# Editing a nanobody against a winged helix-turn-helix protein

A site that mixes hydrophobic side chains with acids and bases poses a double problem: a binder has to cover nonpolar surface without stranding charges away from water or a partner. Here that site lay on a winged helix-turn-helix domain-containing protein from Enterobacteriaceae.

Target: MAFPSYKEIEIPLLLEIYNRGGEVSSSSCYKPLGKIFGLTHTEMTILLPDDTNRPQWNNMVQWARKKLVDYKYLHNAKESGLGIWKLTPDGIKKAESLSTRLNIDYPDDVPETFESPRII

Starting nanobody: QVQLVESGGGVVQPGRSLRLSCAASGSIGLIVSMGWYRQAPGKQRELVASIIVFVEEINYADSVKGRFTISRDNSKNTMYLQMNSLKPEDTAVYYCYANIERLTRSGQFHPHDYWGQGTQVTVSS

Here is the predicted structure of the unmutated complex.
Amino acid sequence: MAFPSYKEIEIPLLLEIYNRGGEVSSSSCYKPLGKIFGLTHTEMTILLPDDTNRPQWNNMVQWARKKLVDYKYLHNAKESGLGIWKLTPDGIKKAESLSTRLNIDYPDDVPETFESPRII
Amino acid sequence: QVQLVESGGGVVQPGRSLRLSCAASGSIGLIVSMGWYRQAPGKQRELVASIIVFVEEINYADSVKGRFTISRDNSKNTMYLQMNSLKPEDTAVYYCYANIERLTRSGQFHPHDYWGQGTQVTVSS
Repeated sequence: MAFPSYKEIEIPLLLEIYNRGGEVSSSSCYKPLGKIFGLTHTEMTILLPDDTNRPQWNNMVQWARKKLVDYKYLHNAKESGLGIWKLTPDGIKKAESLSTRLNIDYPDDVPETFESPRII
Repeated sequence: QVQLVESGGGVVQPGRSLRLSCAASGSIGLIVSMGWYRQAPGKQRELVASIIVFVEEINYADSVKGRFTISRDNSKNTMYLQMNSLKPEDTAVYYCYANIERLTRSGQFHPHDYWGQGTQVTVSS
């Protein structure tokens, strides 16, 4: 499994919420964010090895969200409502700063091949 | 493609100081974290110091706290490790490390770990 760590998810999660207007439902983040990391549908449906029937991907995103709340870039559930992830003013400023840096540091080195490799 | 190049290693007497440098070059995306690891002969590679860049959080191994200082040059993609009061047990190969998210044209983030070649630090009486 090549899931990103929750530390690697923090910035893309912040930017995903920012790019969607600064407020989203929590359930609306998992699939778009997984696509941002190149996860397949199958990978995003892998469950935690406990008895909770929770996708491992969703759990990792929730840990990244918790860190963003700790950093004061997202409102906690009391402030924004259960299941609502909303940027604070500091979160908006951080996302704007990072978006500017991405335009400067934008790499174009992931190959896009016309043919998919086949294993015979 | 990111390359990390260390410099500043050498042989010194106990109690002396060294300053390691790590220059990052290439197609650098978003740096998630940077740090220094070391590996003594016959031992596992261990974390010495790290910076989580997003929030500027610095962590040190207990064995180096108060003696080593990690820093970054704000104007360059360069990280430093100031090593004071060196002890024989600090003898190791020191590796620069970076965890970097590369952004593709399709808008995907691809996180990667990058390691330098290592620089030898020897502290001998």

All structures and binding effects were computed, not measured. Numbering ran sequentially along each chain, without an antibody scheme. Each step edited the binding loops (CDRs) of the incumbent, the best design so far.

## Step 1: p.Gly29Leu and p.Phe54Val

In CDR1, Gly29 grazed target Asp105. In CDR2, Phe54 sat among target residues including Ile11, Leu14, Tyr71, Tyr73 and Leu98. Predicted binding was reduced, and the incumbent stayed. No reliable pose emerged; valine may have underfilled the pocket, although either edit could have been responsible.

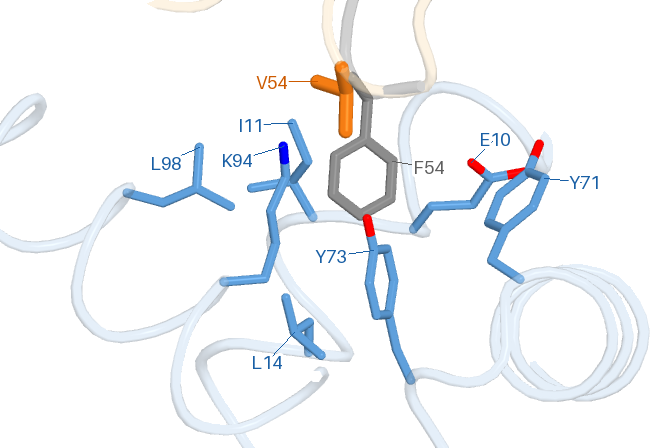
Edit p.Phe54Val overlaid on the earlier pose near target Ile11 and Tyr73, with the old side chain gray, the new orange and target residues blue. Only one of the repeated predictions is pictured each time, with dashes for its possible hydrogen bonds; a bond that most other predictions lack is treated as absent in the text.

## Step 2: p.Gln108Arg and p.His110Arg

In CDR3, Gln108 rested against target Ile36, while His110 had no lasting contact. The pair underperformed in silico and was dropped. Without a dependable model of the complex, the cause remained unclear.

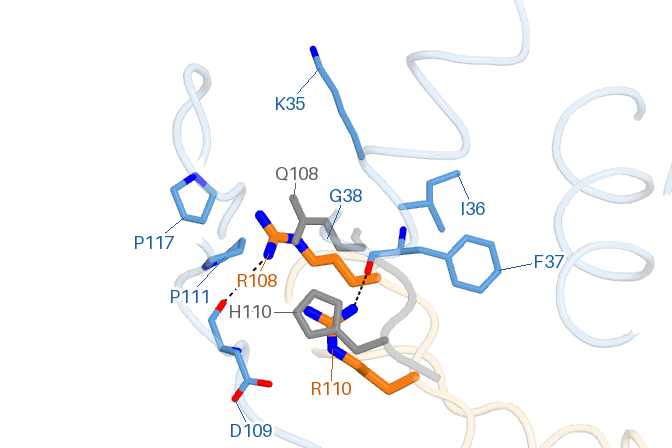
Edits p.Gln108Arg and p.His110Arg near target Lys35, Ile36 and Phe37.

## Step 3: p.Leu103Ile and p.Gly107Asp

CDR3's Leu103 lay against target Leu102 and Tyr106, and Gly107 brushed target Ile36. This was a poorer predicted binder and was discarded. Its placement was uncertain, but losing a flexible glycine may have strained the loop.

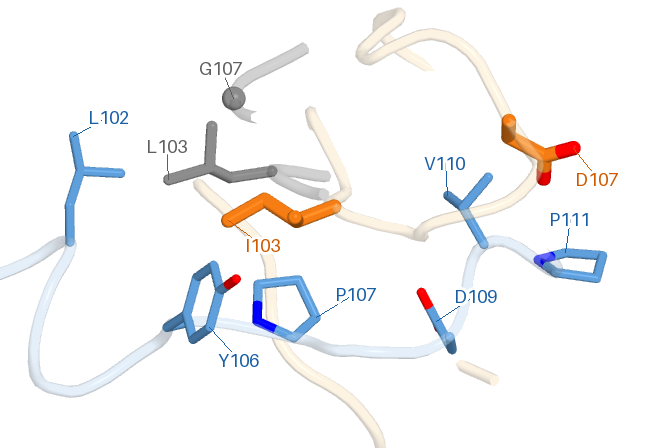
Edits p.Leu103Ile and p.Gly107Asp overlaid on the earlier pose near target Leu102 and Tyr106.

## Step 4: p.Gly29Arg and p.Asn99Lys

Gly29 skimmed target Asp105, and CDR3's Asn99 hydrogen-bonded to target Glu8. The predicted effect was negative, so the incumbent stood. No trustworthy pose resulted. Both variants replacing Gly29 had lost ground, hinting that bulk was unwelcome there, though neither isolated it.

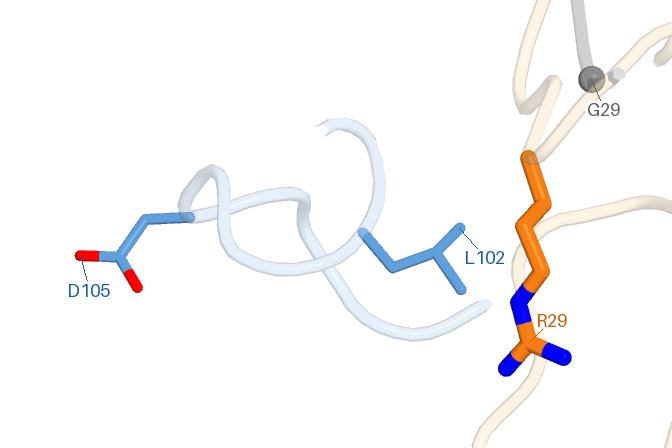
Edit p.Gly29Arg near target Leu102 and Asp105.

## Step 5: p.Leu103Arg

Leu103, which contacted target Leu102 and Tyr106, was now changed alone. Predicted binding was essentially unchanged, and the edit was not kept. Arginine only grazed those residues and target Pro107, suggesting that the leucine's packing had contributed little.

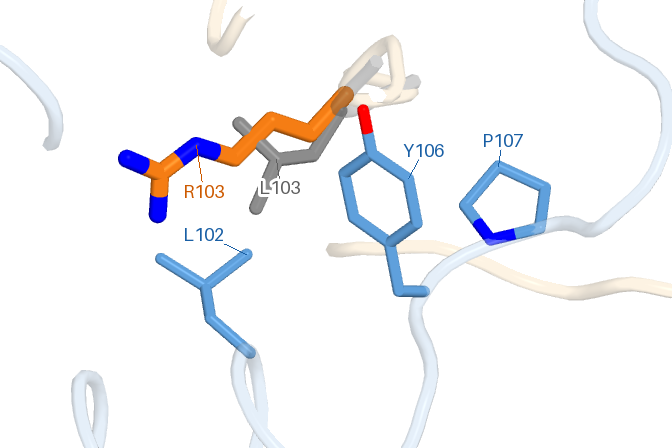
Edit p.Leu103Arg near target Leu102, Tyr106 and Pro107.

## Step 6: p.Phe54Leu and p.Pro111Ala

Phe54 occupied the pocket around target Ile11 and Tyr73, while CDR3's Pro111 touched target Glu8 and Phe37. The variant outperformed in silico and became the incumbent.

Leu54 still met target Glu10, Ile11, Tyr73 and Lys94, with a backbone hydrogen bond to Tyr73, and Ala111 retained target Glu8. Elsewhere, binder Leu30 reached target Ile11, and binder Glu57 formed a salt bridge with target Lys67. A smaller pocket residue or a freer backbone may have let the loops settle.

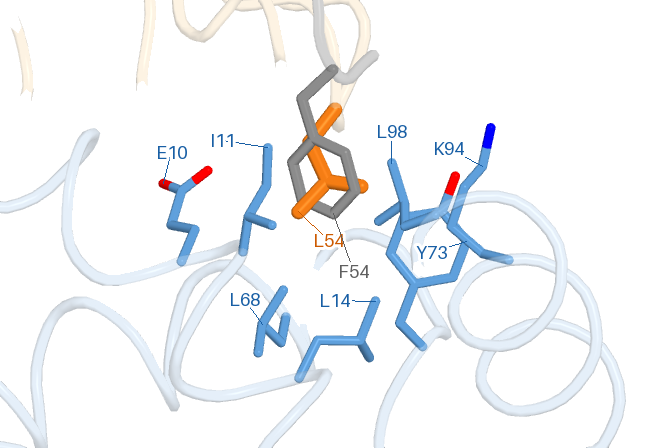
Edit p.Phe54Leu near target Glu10, Ile11, Tyr73 and Lys94.

## Step 7: p.Ile31Trp and p.Val32Trp

In CDR1, Ile31 lightly touched target Ile11, and Val32 pressed against target Lys7 and Glu8. Predicted binding was greatly reduced, and both edits were dropped. The complex could not be modelled reliably; two indole rings probably exceeded the available room.

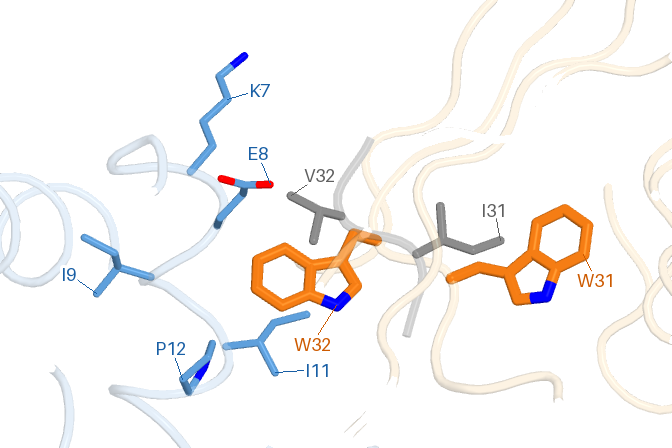
Edits p.Ile31Trp and p.Val32Trp near target Lys7, Glu8 and Ile11.

## Step 8: p.Leu30Val and p.Leu54Ile

CDR1's Leu30 covered target Ile11, Leu98, Arg101 and Leu102, while Leu54 held the pocket. The variant was expected to be a much weaker binder and was discarded. No firm pose emerged. Both replacements branched next to the backbone, a shape that one or both sites may have tolerated poorly.

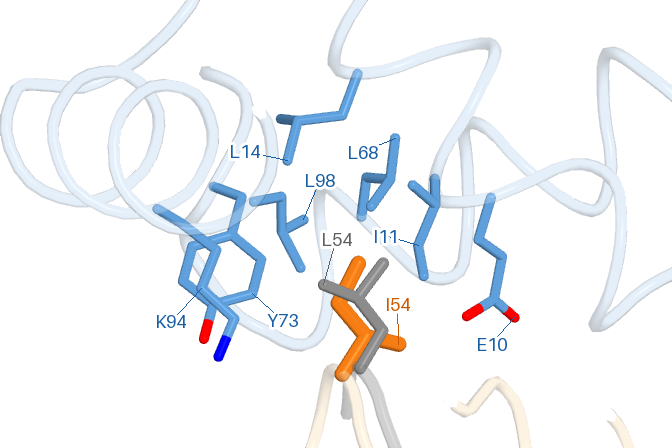
Edit p.Leu54Ile near target Ile11, Tyr73 and Lys94.

## Step 9: p.Val55Thr and p.Phe109Leu

CDR2's Val55 touched target Tyr71, and CDR3's Phe109 spanned target Pro12, Ile36, Phe37 and Leu102. The pair underperformed in silico, leaving the incumbent in place. In a shifted pose, Thr55 kept its partner, but Leu109 lost target Leu102 and binder Val32 lost target Lys7 and Glu8. The aromatic ring's reach may have mattered.

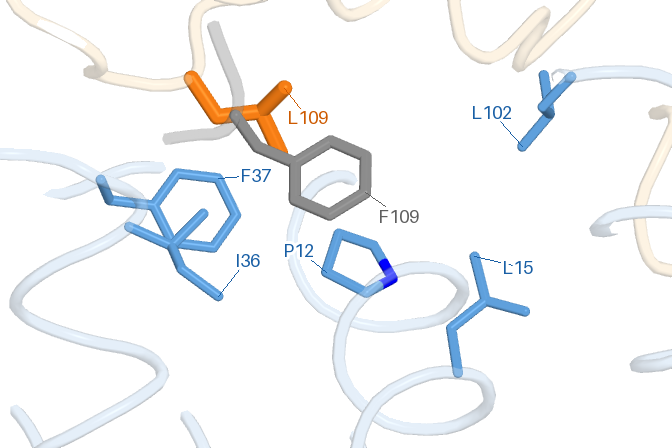
Edit p.Phe109Leu near target Pro12, Ile36, Phe37 and Leu102.

## Step 10: p.Glu101Leu and p.Leu103Arg

CDR3's Glu101 lay against target Glu8 and Pro12; Leu103 now only skimmed target Leu102 and Tyr106. Predicted binding was improved, and both edits were carried forward.

The pose shifted, with Leu101 meeting target Pro12 and Leu102, Arg103 touching target Leu102, and binder Ser33 hydrogen-bonding to target Glu8. Replacing an acid beside an acid with a hydrophobic group was the likelier cause, since p.Leu103Arg alone had been neutral in an earlier background.

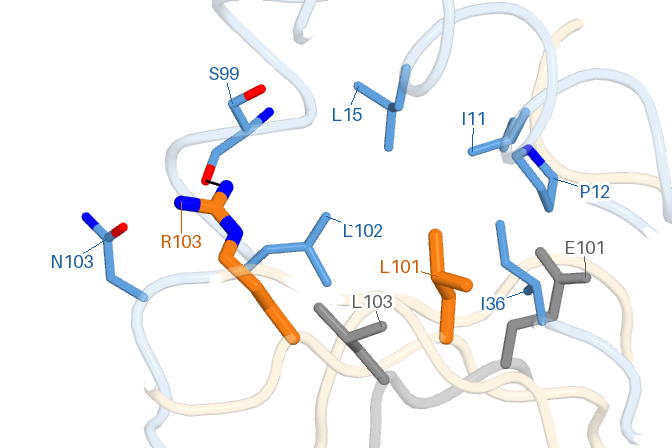
Edits p.Glu101Leu and p.Leu103Arg near target Pro12, Leu15 and Leu102.

## Step 11: p.Asn59Ser and p.Asp113Glu

CDR2's Asn59 brushed target Lys7. CDR3's Asp113 sat near target Glu8 and paired with target Arg118. The predicted effect was about neutral, so the incumbent remained. Ser59 kept the light contact, while Glu113 stayed near the like charge and lost the salt bridge, which was apparently dispensable.

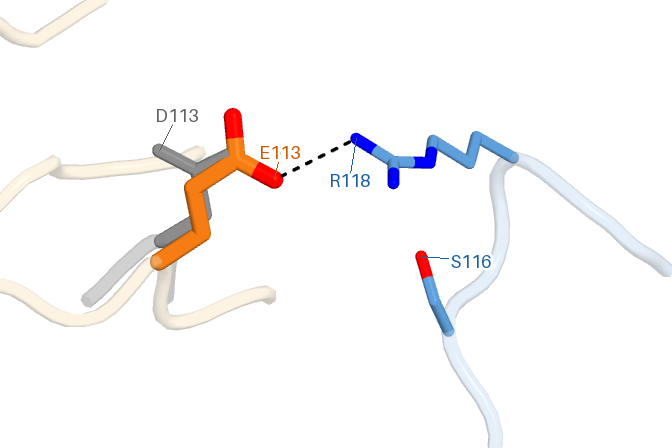
Edit p.Asp113Glu near target Ser116 and Arg118.

## Step 12: p.Leu30Lys and p.Glu57Ser

Leu30 rested on target Leu98, Arg101 and Leu102, and CDR2's Glu57 now paired with target Lys7. This far poorer predicted binder was rejected. Its pose was unresolved, but placing a positive charge beside leucines and an arginine while removing a salt bridge was plausibly costly.

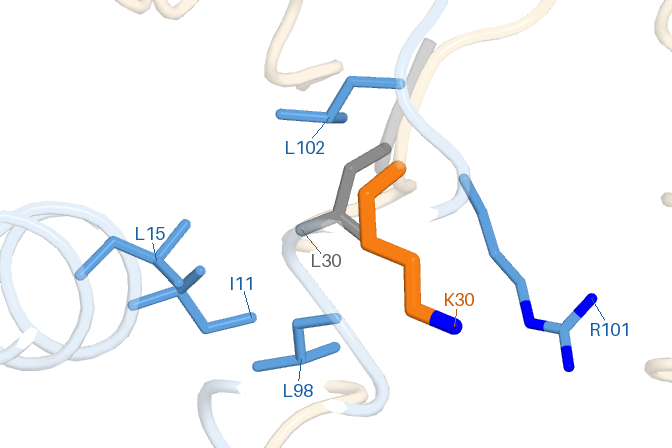
Edit p.Leu30Lys near target Leu98, Arg101 and Leu102.

## Step 13: p.Ser33Gln and p.Leu101Ile

CDR1's Ser33 hydrogen-bonded to target Glu8, and Leu101 contacted target Pro12 and Leu102. The predicted effect was strongly negative, and neither edit was kept. Gln33 lost the hydrogen bond, and Ile101 made only glancing contacts, suggesting that similar chemistry could not substitute for matching shape.

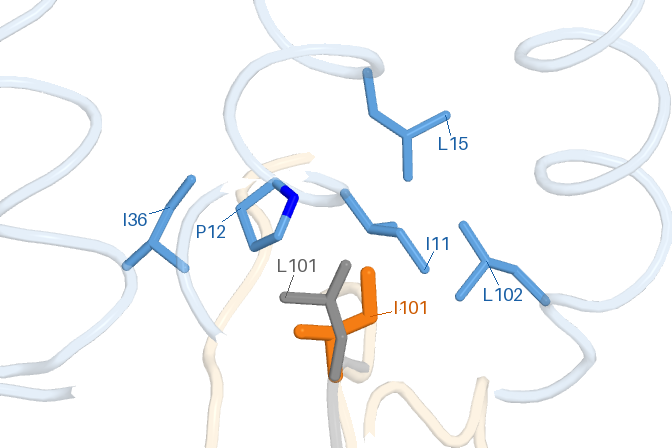
Edit p.Leu101Ile near target Pro12, Leu15 and Leu102.

## Step 14: p.Asn99Arg and p.Arg105Ile

In CDR3, Asn99 touched target Glu8 and Arg105 touched target Asp105. The result was a better predicted binder and the new incumbent. Arg99 formed a salt bridge with target Glu8, while Ile105 merely grazed target Ile104. Charge pairing was the likely benefit. Lysine in step 4 had offered the same charge, but with different geometry, background and companion edit.

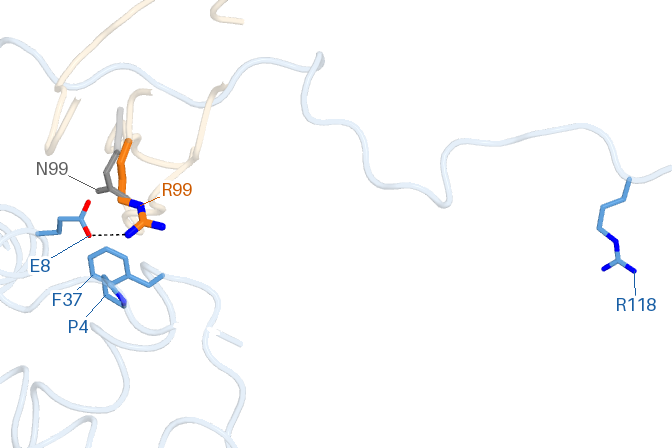
Edit p.Asn99Arg near target Glu8 and Phe37.

## Step 15: p.Ser33Lys and p.Tyr97Phe

Ser33 still hydrogen-bonded to target Glu8, which CDR3's Tyr97 just reached. Predicted binding was reduced, and the incumbent held. Lys33 touched that glutamate without the bond, Phe97 had no stable contact, and binder Leu54 lost target Tyr71, Tyr73 and Lys94. A long side chain at position 33 may have displaced the binder.

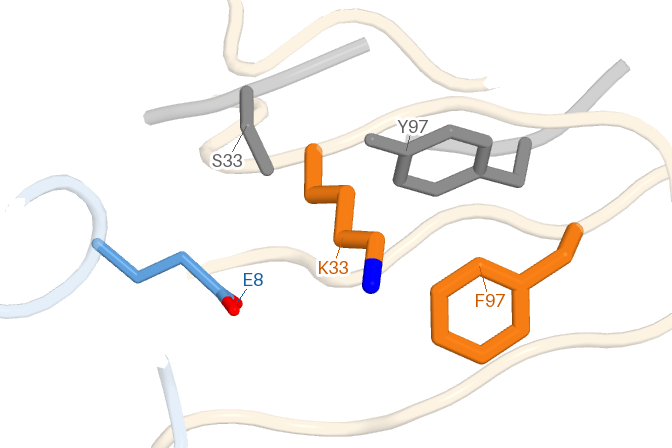
Edits p.Ser33Lys and p.Tyr97Phe near target Glu8.

## Step 16: p.His110Arg

His110 now lightly touched target Lys35, Ile36 and Asp105. The variant was expected to be a stronger binder and was adopted.

Arg110 made the same faint contacts, which did not explain the gain. The effect may have been indirect: binder Arg103 and Gly107 gained hydrogen bonds to target Asn19, and binder Ile105 met target Tyr106. The loss in step 2 therefore probably reflected p.Gln108Arg or the earlier background.

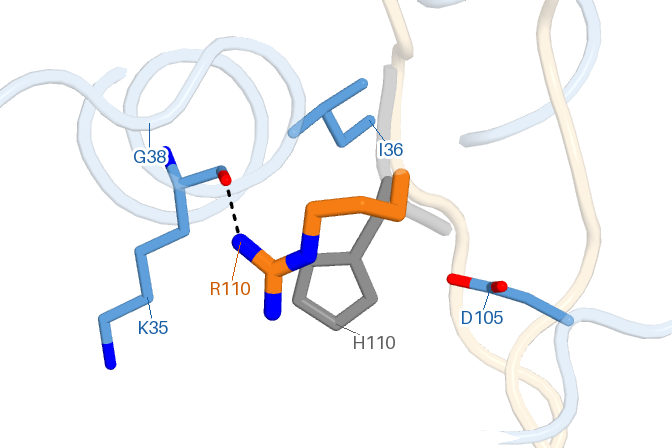
Edit p.His110Arg near target Lys35, Ile36 and Asp105.

## The final design

The step 16 variant was the overall best, a far better predicted binder than the start. It carried p.Phe54Leu, p.Asn99Arg, p.Glu101Leu, p.Leu103Arg, p.Arg105Ile, p.His110Arg and p.Pro111Ala, and its interface was modelled with confidence.

Final nanobody: QVQLVESGGGVVQPGRSLRLSCAASGSIGLIVSMGWYRQAPGKQRELVASIIVLVEEINYADSVKGRFTISRDNSKNTMYLQMNSLKPEDTAVYYCYARILRRTISGQFRAHDYWGQGTQVTVSS

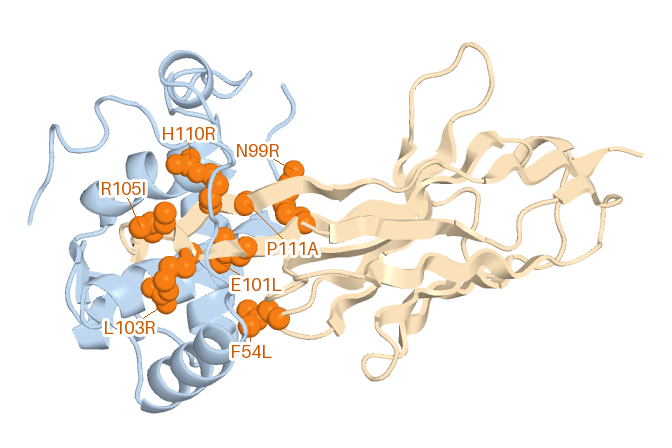
The final complex, with the target pale blue, the binder pale orange and side chains differing from the start as orange spheres.

## What the predictions favored

The predictions favored well-fitted hydrophobic side chains on the binder: Leu30 against target Leu98 and Leu102, Leu54 by target Ile11 and Tyr73, Leu101 over target Pro12, and Phe109 beside target Ile36. They also favored partners for the target's charges, with binder Ser33 and Arg99 meeting target Glu8, and binder Glu57 meeting target Lys7. Arginine at binder position 110 helped in the remodelled CDR3.

Because most edits came in pairs, the warnings were inferences. The predictions disfavored bulk at binder positions 29 and 31–33, valine or isoleucine where tried at 30, 54 and 101, lysine at 30, and an acid at 101 beside target Glu8.